# Designing a minibinder for a PqqD family protein

The target is a PqqD family protein from Halioglobus sp., or possibly one domain of it: MPEAESRDRIALSSRLRHRAVGDEGVLVHLDSGRVIVVNEVGLFIIQQLAKPISRADLVQAVVDEFEVGPQEAERDMECFLDELGGEQLLAADATDPVQ

The starting design is a 94-residue minibinder: DELEEEFEAFLEEEPGGDVLEVAARFILRVLNKLEKIDDTEEGKKKKRRIFRRALRIIKRILIEKYGLSPEEVDFYREIDFYSRRRRRRRRRRR

Here is the predicted structure of the unmutated complex.
Amino acid sequence: MPEAESRDRIALSSRLRHRAVGDEGVLVHLDSGRVIVVNEVGLFIIQQLAKPISRADLVQAVVDEFEVGPQEAERDMECFLDELGGEQLLAADATDPVQ
Amino acid sequence: DELEEEFEAFLEEEPGGDVLEVAARFILRVLNKLEKIDDTEEGKKKKRRIFRRALRIIKRILIEKYGLSPEEVDFYREIDFYSRRRRRRRRRRR
């Protein structure tokens, strides 16, 4: 039975817009009006999420780009993504569940 | 001031929608304008200063003129990935 590997990937909500402001990122949710500011590492993560990407690949991208150990990056990634999900900034899944 | 007048004019467009959604679209308009400022260290500081001022103006207008409570306009939040502020690894081509 084939599994949809896209369910293991993370993506930004289609209702999210983002821009760089200096070294920081600004995220705007078009429906709620929430404005979220993220630091430089956060902006990098948002940019990686422009296309669906696995959590593991996202952590590795951060480790490759920044001076942070992999264990710290995994812990911080978990917290960061939980906060983004709590603000509804991440897509619910790779397919539209409306059906 | 000029930003305040622009936001008020933007709100007077009759969208029939949520005022917070209109505010979010205006914020995007501000962000797009800020992209024209260069990325020098002074330019980066200027962008942040202008952005923060815009947020304060928007919040004030929504409270004072549209009757929203402070809780209803508590739309600004910071989410940091790493509290100790790490730097990029340096990979220079020269």

Two binder helices lie across the target's strands, near Arg19, Val26 and Val28. A short binder strand pairs with target Val35 and Val37. Beyond it, the binder reaches a hydrophobic pocket around target Val41, Ile45 and Met77, and an arginine-rich tail follows the acidic stretch from target Asp64 to Glu67.

All structures and effects on binding here are computed rather than measured, and may be mistaken. Each trial makes replacements in the incumbent, the best binder so far, and is compared with it.

## Trial 1

Problem: Binder Asp39 has no steady partner, while Ile79 touches target Ile36, Phe80 and Glu83. What do Asp39→Asn and Ile79→Leu do?

Solution: The pair is predicted to be neutral, so the starting design stays. Asn39 remains free. Leu79 keeps the contacts and adds target Leu84, suggesting that either isomer fits here.

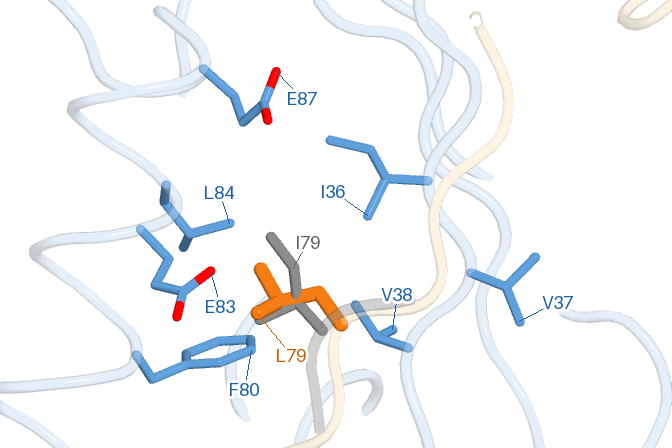
Ile79→Leu near target Ile36, Phe80, Glu83 and Leu84, with the old side chain gray, the new one orange and target residues blue. Throughout, dashed lines are the polar contacts of just the one model drawn; the text counts only contacts that most of the models share.

## Trial 2

Problem: Binder Phe51 rests on target Val26 and Val37, and Ile79 on Ile36, Phe80 and Glu83. How do Phe51→Gln and Ile79→Val fare?

Solution: They are expected to hurt and are dropped. Both new residues only graze the target, and position 79 loses its backbone hydrogen bonding to target Val37. Polar glutamine and short valine probably cover these hydrophobic surfaces poorly.

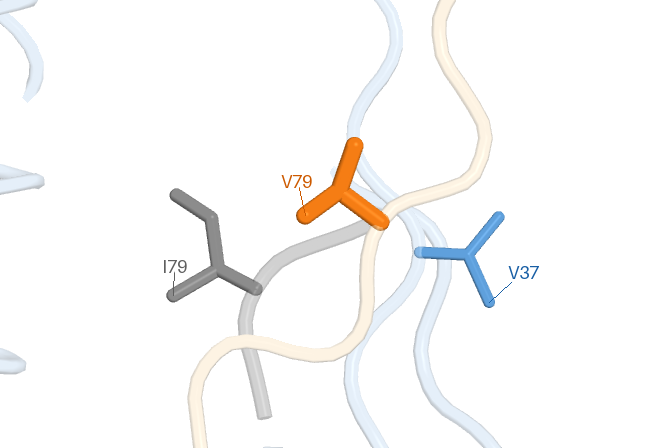
Ile79→Val beside target Val37, with the old binder overlaid on the new pose.

## Trial 3

Problem: Binder Asp80 touches target Asn39, and Arg91 hydrogen-bonds to the backbone of target Asp64. What follows from Asp80→Asn and Arg91→Lys?

Solution: The predicted effect is neutral, and neither is kept. Asn80 gains a hydrogen bond to the target's Asn39 backbone, while Lys91 has no lasting contact. The changes may cancel, or both may matter little.

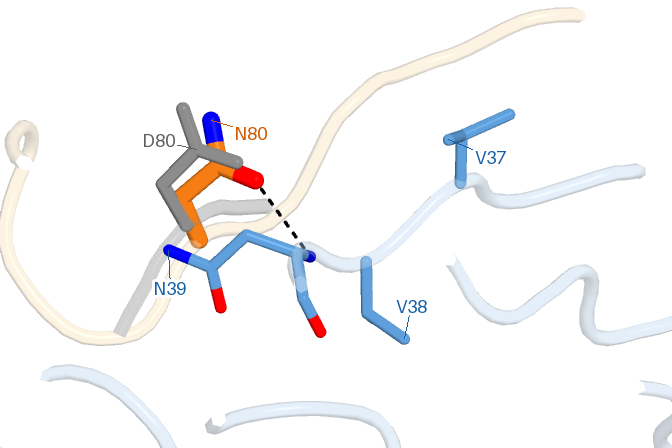
Asp80→Asn near target Val37, Val38 and Asn39.

## Trial 4

Problem: Binder Asn32 hydrogen-bonds to target Arg19, Phe51 covers target Val26 and Val37, and Arg90 has no steady partner. What about Asn32→Asp, Phe51→Leu and Arg90→Pro?

Solution: This set is predicted to be beneficial and becomes the incumbent. Asp32 forms a salt bridge with target Arg19, as binder Glu35 loses its own. Leu51 retains target Val26, and Pro90 brushes Glu67. Binder Glu21 also gains a salt bridge with target Arg15. Better charge pairing may contribute, though no replacement is tested alone.

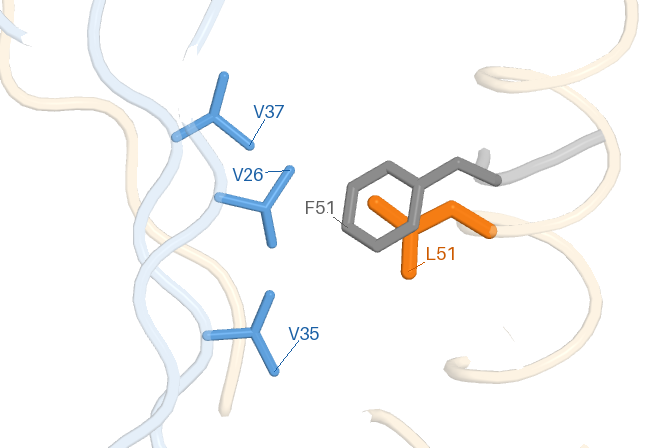
Phe51→Leu near target Val26, Val35 and Val37.

## Trial 5

Problem: Binder Phe75 touches target Gly33 and pairs with the Val35 backbone. Tyr82 now contacts target Val41, Val62, Val68 and Asp76. How do Phe75→Ala and Tyr82→Phe compare?

Solution: Together they are predicted to be neutral, leaving the incumbent in place. Ala75 preserves the backbone pairing, and Phe82 reaches target Ile45, Ala73 and Met77. Lost contacts at binder Leu20 and Glu21 may offset a better-filled pocket.

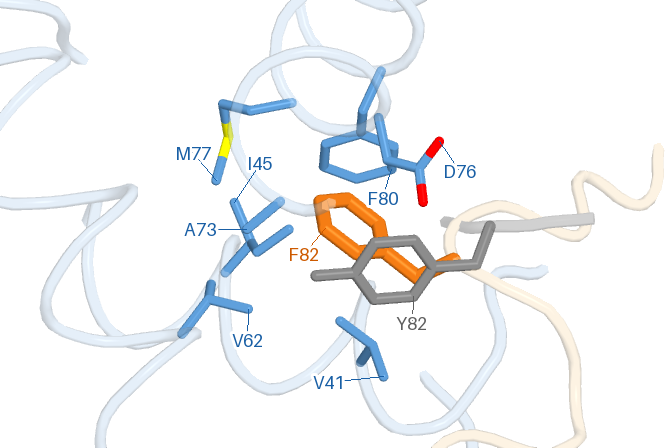
Tyr82→Phe among target Val41, Ile45, Ala73, Asp76 and Met77.

## Trial 6

Problem: Binder Ile79 lies against target Ile36, Phe80 and Glu83, and Tyr82 against Val41, Val62, Val68 and Asp76. What happens when Ile79→Leu accompanies Tyr82→Phe?

Solution: The combination is expected to help, and both are carried forward. Leu79 adds target Val38. Phe82 meets target Ile45, Ala73 and Met77, and its backbone hydrogen-bonds to Asp76. Without a hydroxyl, the ring probably suits this greasy pocket better. Each replacement appeared earlier in a neutral pair, so the gain seems to depend on context.

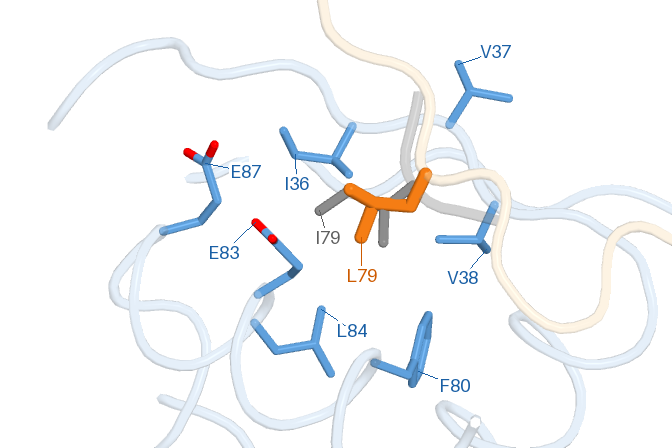
Ile79→Leu near target Ile36, Val38, Phe80 and Glu83.

## Trial 7

Problem: Binder Leu20 touches target Ser32. Arg77 forms salt bridges with target Glu83 and Glu87, and Arg86 with Glu72 while resting on Val41 and Val68. What do Leu20→Lys, Arg77→Leu and Arg86→Asn bring?

Solution: They are predicted to be deleterious and are discarded. Lys20 still touches target Ser32. Leu77 keeps the strand pairing but cannot form salt bridges, and Asn86 disengages. Losing both arginines from an acidic surface is a plausible cause.

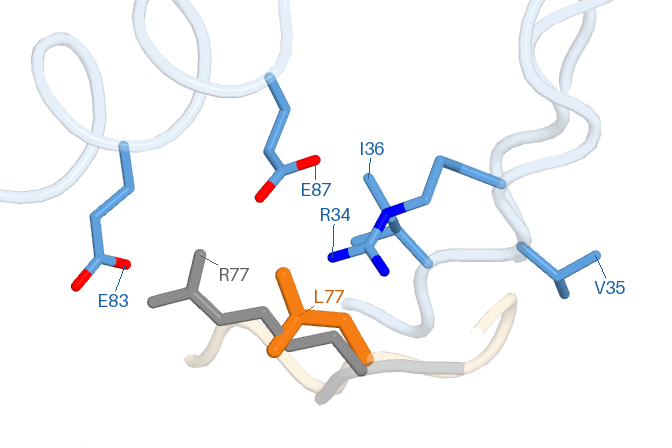
Arg77→Leu near target Arg34, Ile36, Glu83 and Glu87.

## Trial 8

Problem: Binder Arg25 touches target Leu30 near the like-charged Arg15, Ile27 meets target Val35, and Lys44 contacts target Gly22 and forms a salt bridge with Asp23. How do Arg25→Tyr, Ile27→Leu and Lys44→Arg fare?

Solution: Expected to hurt, they are set aside. Tyr25 and Leu27 keep their hydrophobic partners, but Arg44 loses the salt bridge, and binder Leu51 leaves target Val26. These losses may outweigh the relief of charge repulsion.

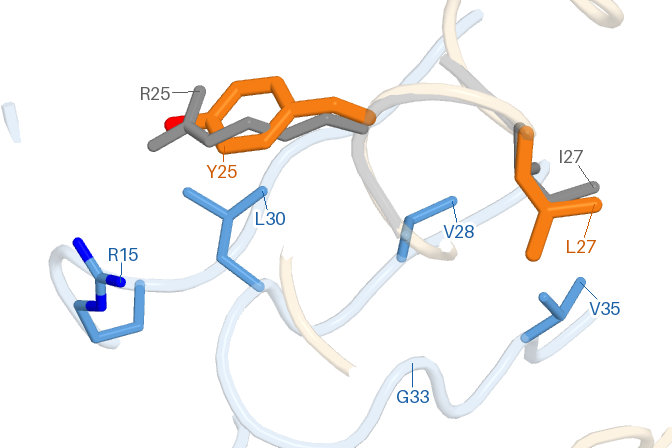
Arg25→Tyr and Ile27→Leu near target Arg15, Leu30 and Val35.

## Trial 9

Problem: Binder Phe75 touches target Gly33 and pairs with the Val35 backbone, while Arg92 has no steady partner. What comes of Phe75→Leu and Arg92→His?

Solution: The pair is predicted to be beneficial and enters the incumbent. Leu75 makes the same contacts, and His92 stays free, so the contacts do not explain the gain.

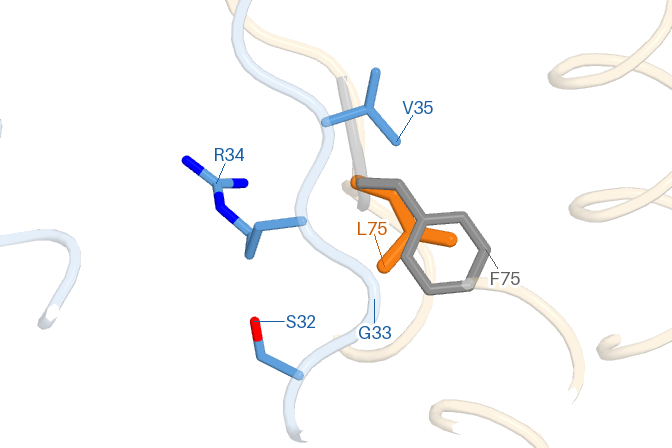
Phe75→Leu near target Gly33, Arg34 and Val35.

## Trial 10

Problem: Binder Tyr76 rests on target Val37, which Glu78 grazes. Arg86 lies along target Val41, Phe66 and Val68 and forms a salt bridge with Glu72. What do Tyr76→Phe, Glu78→Phe and Arg86→Met do?

Solution: They are predicted to be strongly deleterious, and the incumbent stands. Both phenylalanines contact target Val37, and Met86 keeps the hydrophobic contacts without the salt bridge. Binder Leu79 loses target Phe80, and Phe82 its hydrogen bond to target Asp76. The added hydrophobic contact may come at the expense of fit nearby.

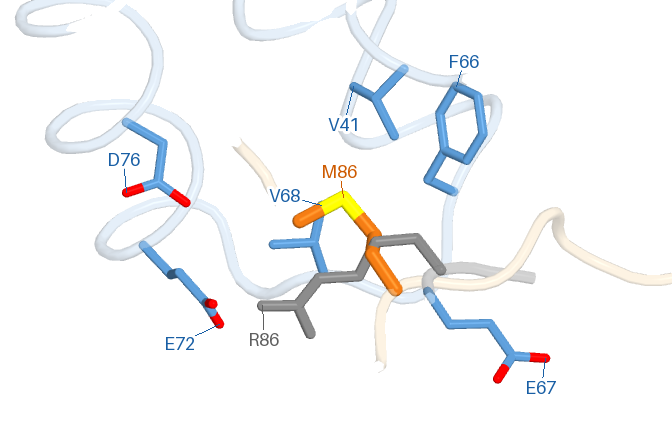
Arg86→Met near target Val41, Phe66, Val68 and Glu72.

## Trial 11

Problem: Binder Asp74 makes a backbone hydrogen bond to target Arg34, and Phe82 fills the pocket at target Val41, Ile45 and Met77. What is the effect of Asp74→Glu and Phe82→Arg?

Solution: These replacements are expected to hurt and are not adopted. Glu74 keeps its bond, but Arg82 only skims target Asp76 and Cys79. Burying a charge is costly, which probably explains why it leaves the pocket.

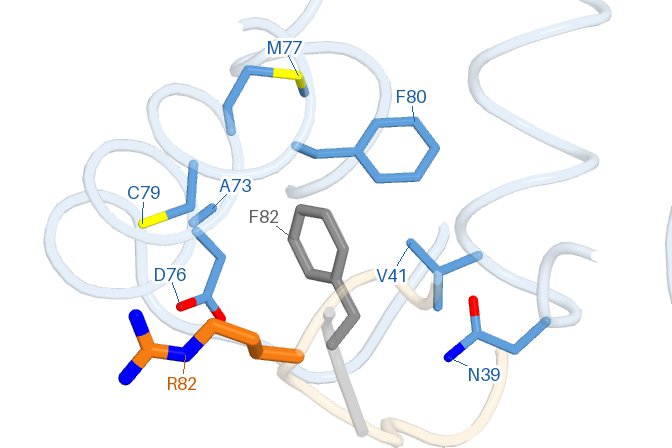
Phe82→Arg near target Val41, Asp76, Met77 and Cys79.

## Trial 12

Problem: Binder Glu21 forms a salt bridge with target Arg15 but sits near the like-charged Asp31. Arg86 pairs with target Glu72 beside Val41, Phe66 and Val68. What about Glu21→Ala and Arg86→Tyr?

Solution: The outcome is predicted to be neutral, so nothing changes. Ala21 sheds both attraction and repulsion. Tyr86 keeps the hydrophobic contacts, adds target Val62 and hydrogen-bonds to Asp76. Position 86 may therefore accept different large side chains that also reach a polar partner.

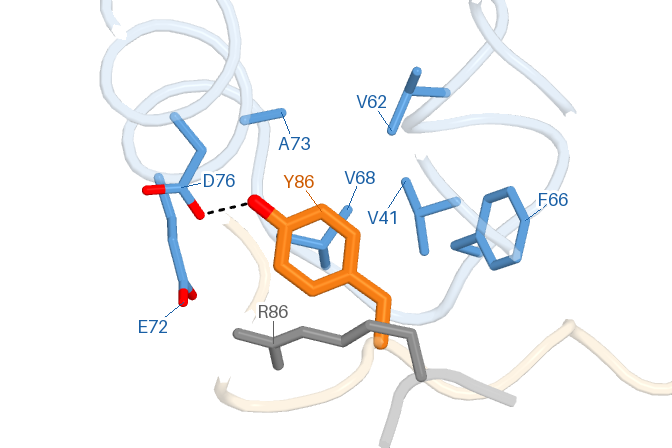
Arg86→Tyr near target Val41, Val62, Phe66, Val68 and Asp76.

## Trial 13

Problem: Binder Arg48 grazes target Glu24, Leu79 sits among target Ile36, Val38, Phe80 and Glu83, and Arg87 bonds to the target's Glu67 backbone. How do Arg48→Pro, Leu79→Arg and Arg87→Gln perform?

Solution: They are expected to hurt greatly and are dropped. Arg79 gains a salt bridge with target Glu83 but loses Val38 and Phe80, while Gln87 keeps the backbone bond. Pro48 makes little contact and may distort its helix. Either that or the charge in a hydrophobic groove could be responsible.

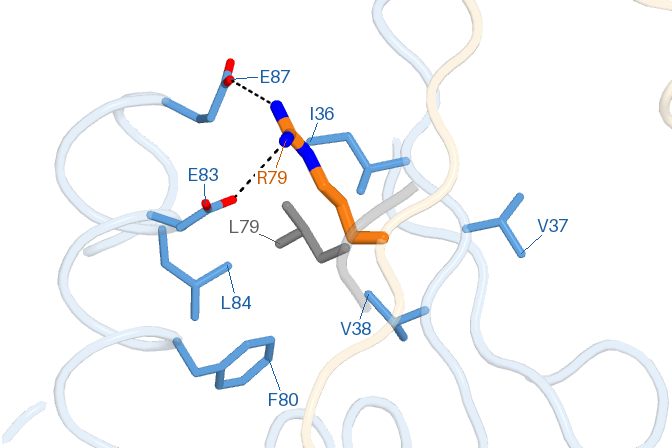
Leu79→Arg near target Ile36, Val38, Phe80 and Glu83.

## Trial 14

Problem: Binder Arg48 grazes target Glu24, Arg87 bonds to target Glu67, and Arg89 makes extensive contacts from target Val63 to Val68. What follows from Arg48→Tyr, Arg87→Met and Arg89→Glu?

Solution: The set is predicted to be neutral and is not retained. Glu89 loses every steady contact, but Met87 finds target Val68, and Tyr48 meets target Val21 and Val37 while hydrogen-bonding to Glu24. These gains may compensate, or the tail may contribute less than its contacts suggest.

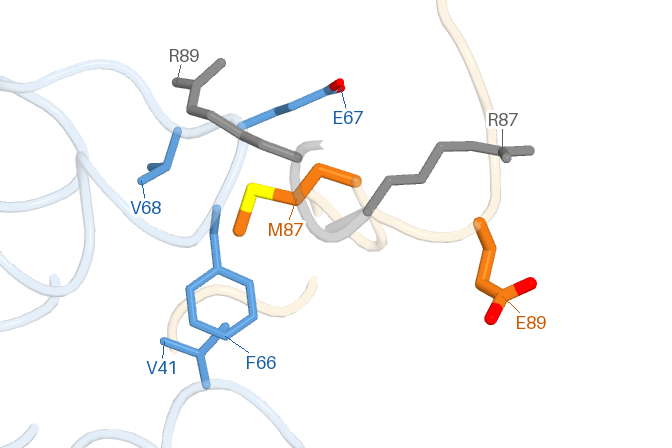
Arg89→Glu and Arg87→Met near target Phe66, Glu67 and Val68, with the old binder overlaid on the new pose.

## Trial 15

Problem: Binder Leu31 touches target Arg19 and Val26, Arg87 bonds to target Glu67, and Arg88 forms salt bridges with target Glu40 and Glu65. What do Leu31→Ala, Arg87→Pro and Arg88→Pro yield?

Solution: A deleterious effect is predicted, and the incumbent remains. Ala31 no longer reaches target Val26, Pro87 disengages, and Pro88 settles against target Val41, Phe66 and Val68. Proline has neither a charge nor a backbone NH, so lost polar bonds may add to the thinner helix contact.

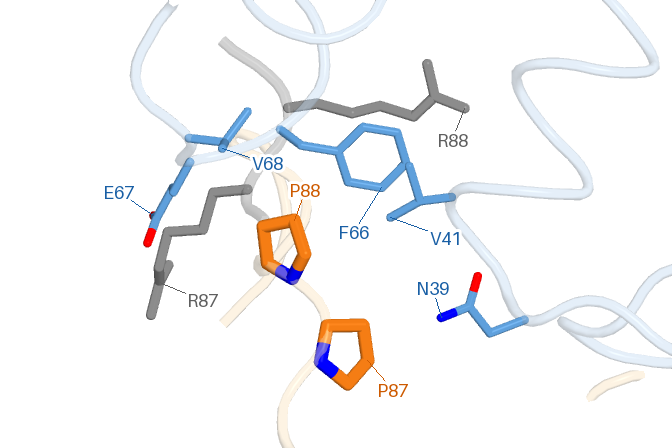
Arg88→Pro and Arg87→Pro near target Val41, Phe66, Glu67 and Val68, with the old binder overlaid on the new pose.

## Trial 16

Problem: Binder Leu28 rests on target Arg17 and Val28, Asp39 grazes target Gly22, and Arg89 follows target Val63 through Val68. How do Leu28→Phe, Asp39→Tyr and Arg89→Gly compare?

Solution: They are predicted to be strongly deleterious and are discarded. Phe28 trades target Val28 for Arg19, while Tyr39 and Gly89 have no lasting partners. Since losing Arg89's contacts is tolerated in trial 14, a poorly fitting ring at 28 or glycine's flexibility may matter too.

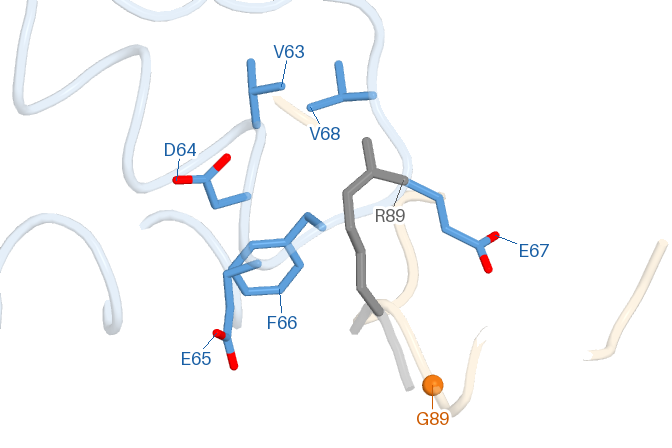
Arg89→Gly beside target Val63 through Val68.

## Trial 17

Problem: Binder Leu20 touches target Ser32, Asp39 grazes target Gly22, and Phe82 occupies the hydrophobic pocket. What happens with Leu20→Ala, Asp39→Gln and Phe82→Asp?

Solution: The set is expected to hurt greatly, and none of it is kept. Ala20 and Gln39 retain the old contacts. Asp82 gives up target Val41, Ile45 and Met77 and sits near the acidic Glu72 and Asp76. An empty pocket plus charge repulsion is the likely reason.

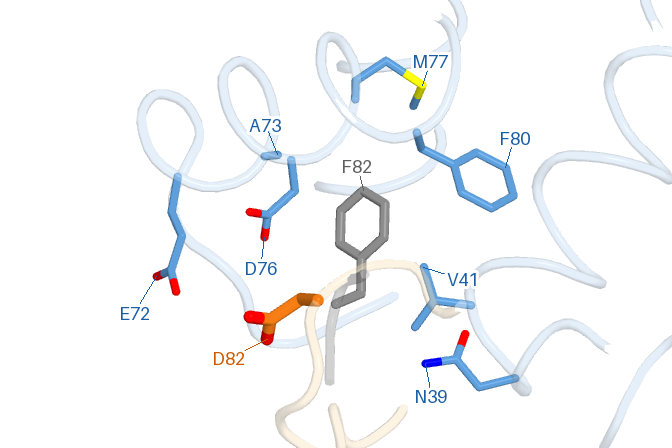
Phe82→Asp near target Val41, Glu72, Asp76 and Met77.

## Trial 18

Problem: Binder Glu21 forms a salt bridge with target Arg15, and Arg88 does so with Glu40 and Glu65. What do Glu21→Ile and Arg88→Pro do together?

Solution: A large deleterious effect is predicted, so the incumbent stays. Ile21 lies against target Asp31, Pro88 only brushes Glu67, and binder Leu55 loses target Val35. Trial 12 tolerates losing Glu21's salt bridge, so suspicion falls on isoleucine's bulk or on Pro88, which also appears in the unfavorable trial 15.

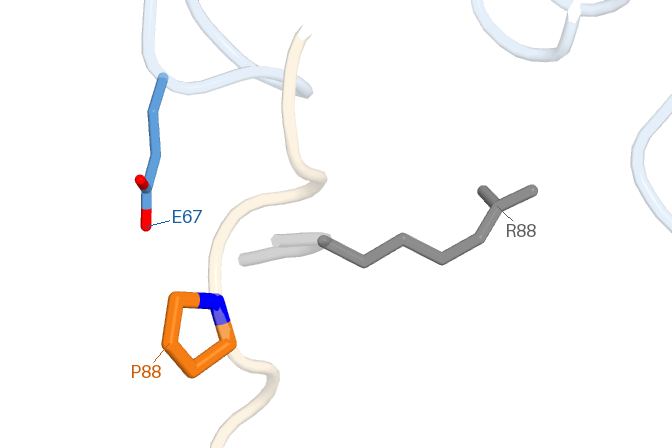
Arg88→Pro near target Glu67, with the old binder overlaid on the new pose.

## Trial 19

Problem: Binder Leu79 contacts target Ile36, Val38, Phe80 and Glu83, and Phe81 rests on target Cys79, Phe80 and Glu83. How do Leu79→Met and Phe81→Tyr fare?

Solution: They are predicted to be neutral and are not adopted. Met79 adds target Leu84, and Tyr81 hydrogen-bonds to target Glu83. Both preserve the existing hydrophobic contacts, which may be what matters most here.

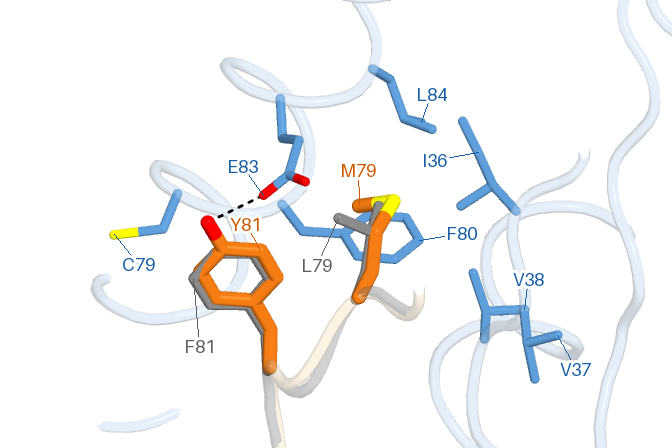
Leu79→Met and Phe81→Tyr near target Ile36, Cys79, Phe80, Glu83 and Leu84.

## What this target wants

The overall best comes from trial 9 and carries Asn32→Asp, Phe51→Leu, Phe75→Leu, Ile79→Leu, Tyr82→Phe, Arg90→Pro and Arg92→His. It is predicted to bind far better than the starting design, with a confidently modelled interface.

Its sequence is: DELEEEFEAFLEEEPGGDVLEVAARFILRVLDKLEKIDDTEEGKKKKRRILRRALRIIKRILIEKYGLSPEEVDLYRELDFFSRRRRRRPRHRR

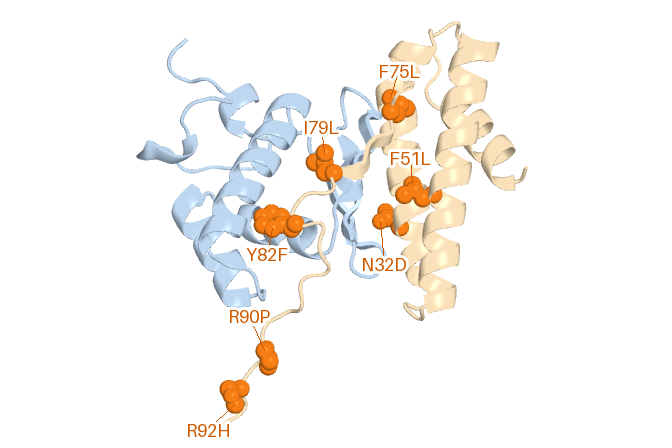
The final complex, with the target pale blue, the binder pale orange and side chains that differ from the start as orange spheres.

The predictions favor a binder strand paired with target Val35 and Val37, followed by hydrophobic anchors. Binder position 79 suits leucine or methionine against target Ile36, Val38 and Phe80. Position 81 accepts either phenylalanine or tyrosine, and 82 suits phenylalanine in the pocket of target Val41, Ile45 and Met77. On the binder's helices, leucines at 28, 31 and 51 cover target Val26 and Val28.

Around this core, the predictions favor complementary charges: binder Asp32 facing target Arg19, Arg77 facing Glu83 and Glu87, and Arg88 facing Glu40 and Glu65. Binder position 86 appears to want a large side chain with a polar tip, such as arginine or tyrosine.

They disfavor designs with a charge at binder 79 or 82, less hydrophobic bulk at 31 or 79, a polar residue at 51, or proline at 48 or 88. Because every trial combines replacements, these preferences for single positions remain inferences.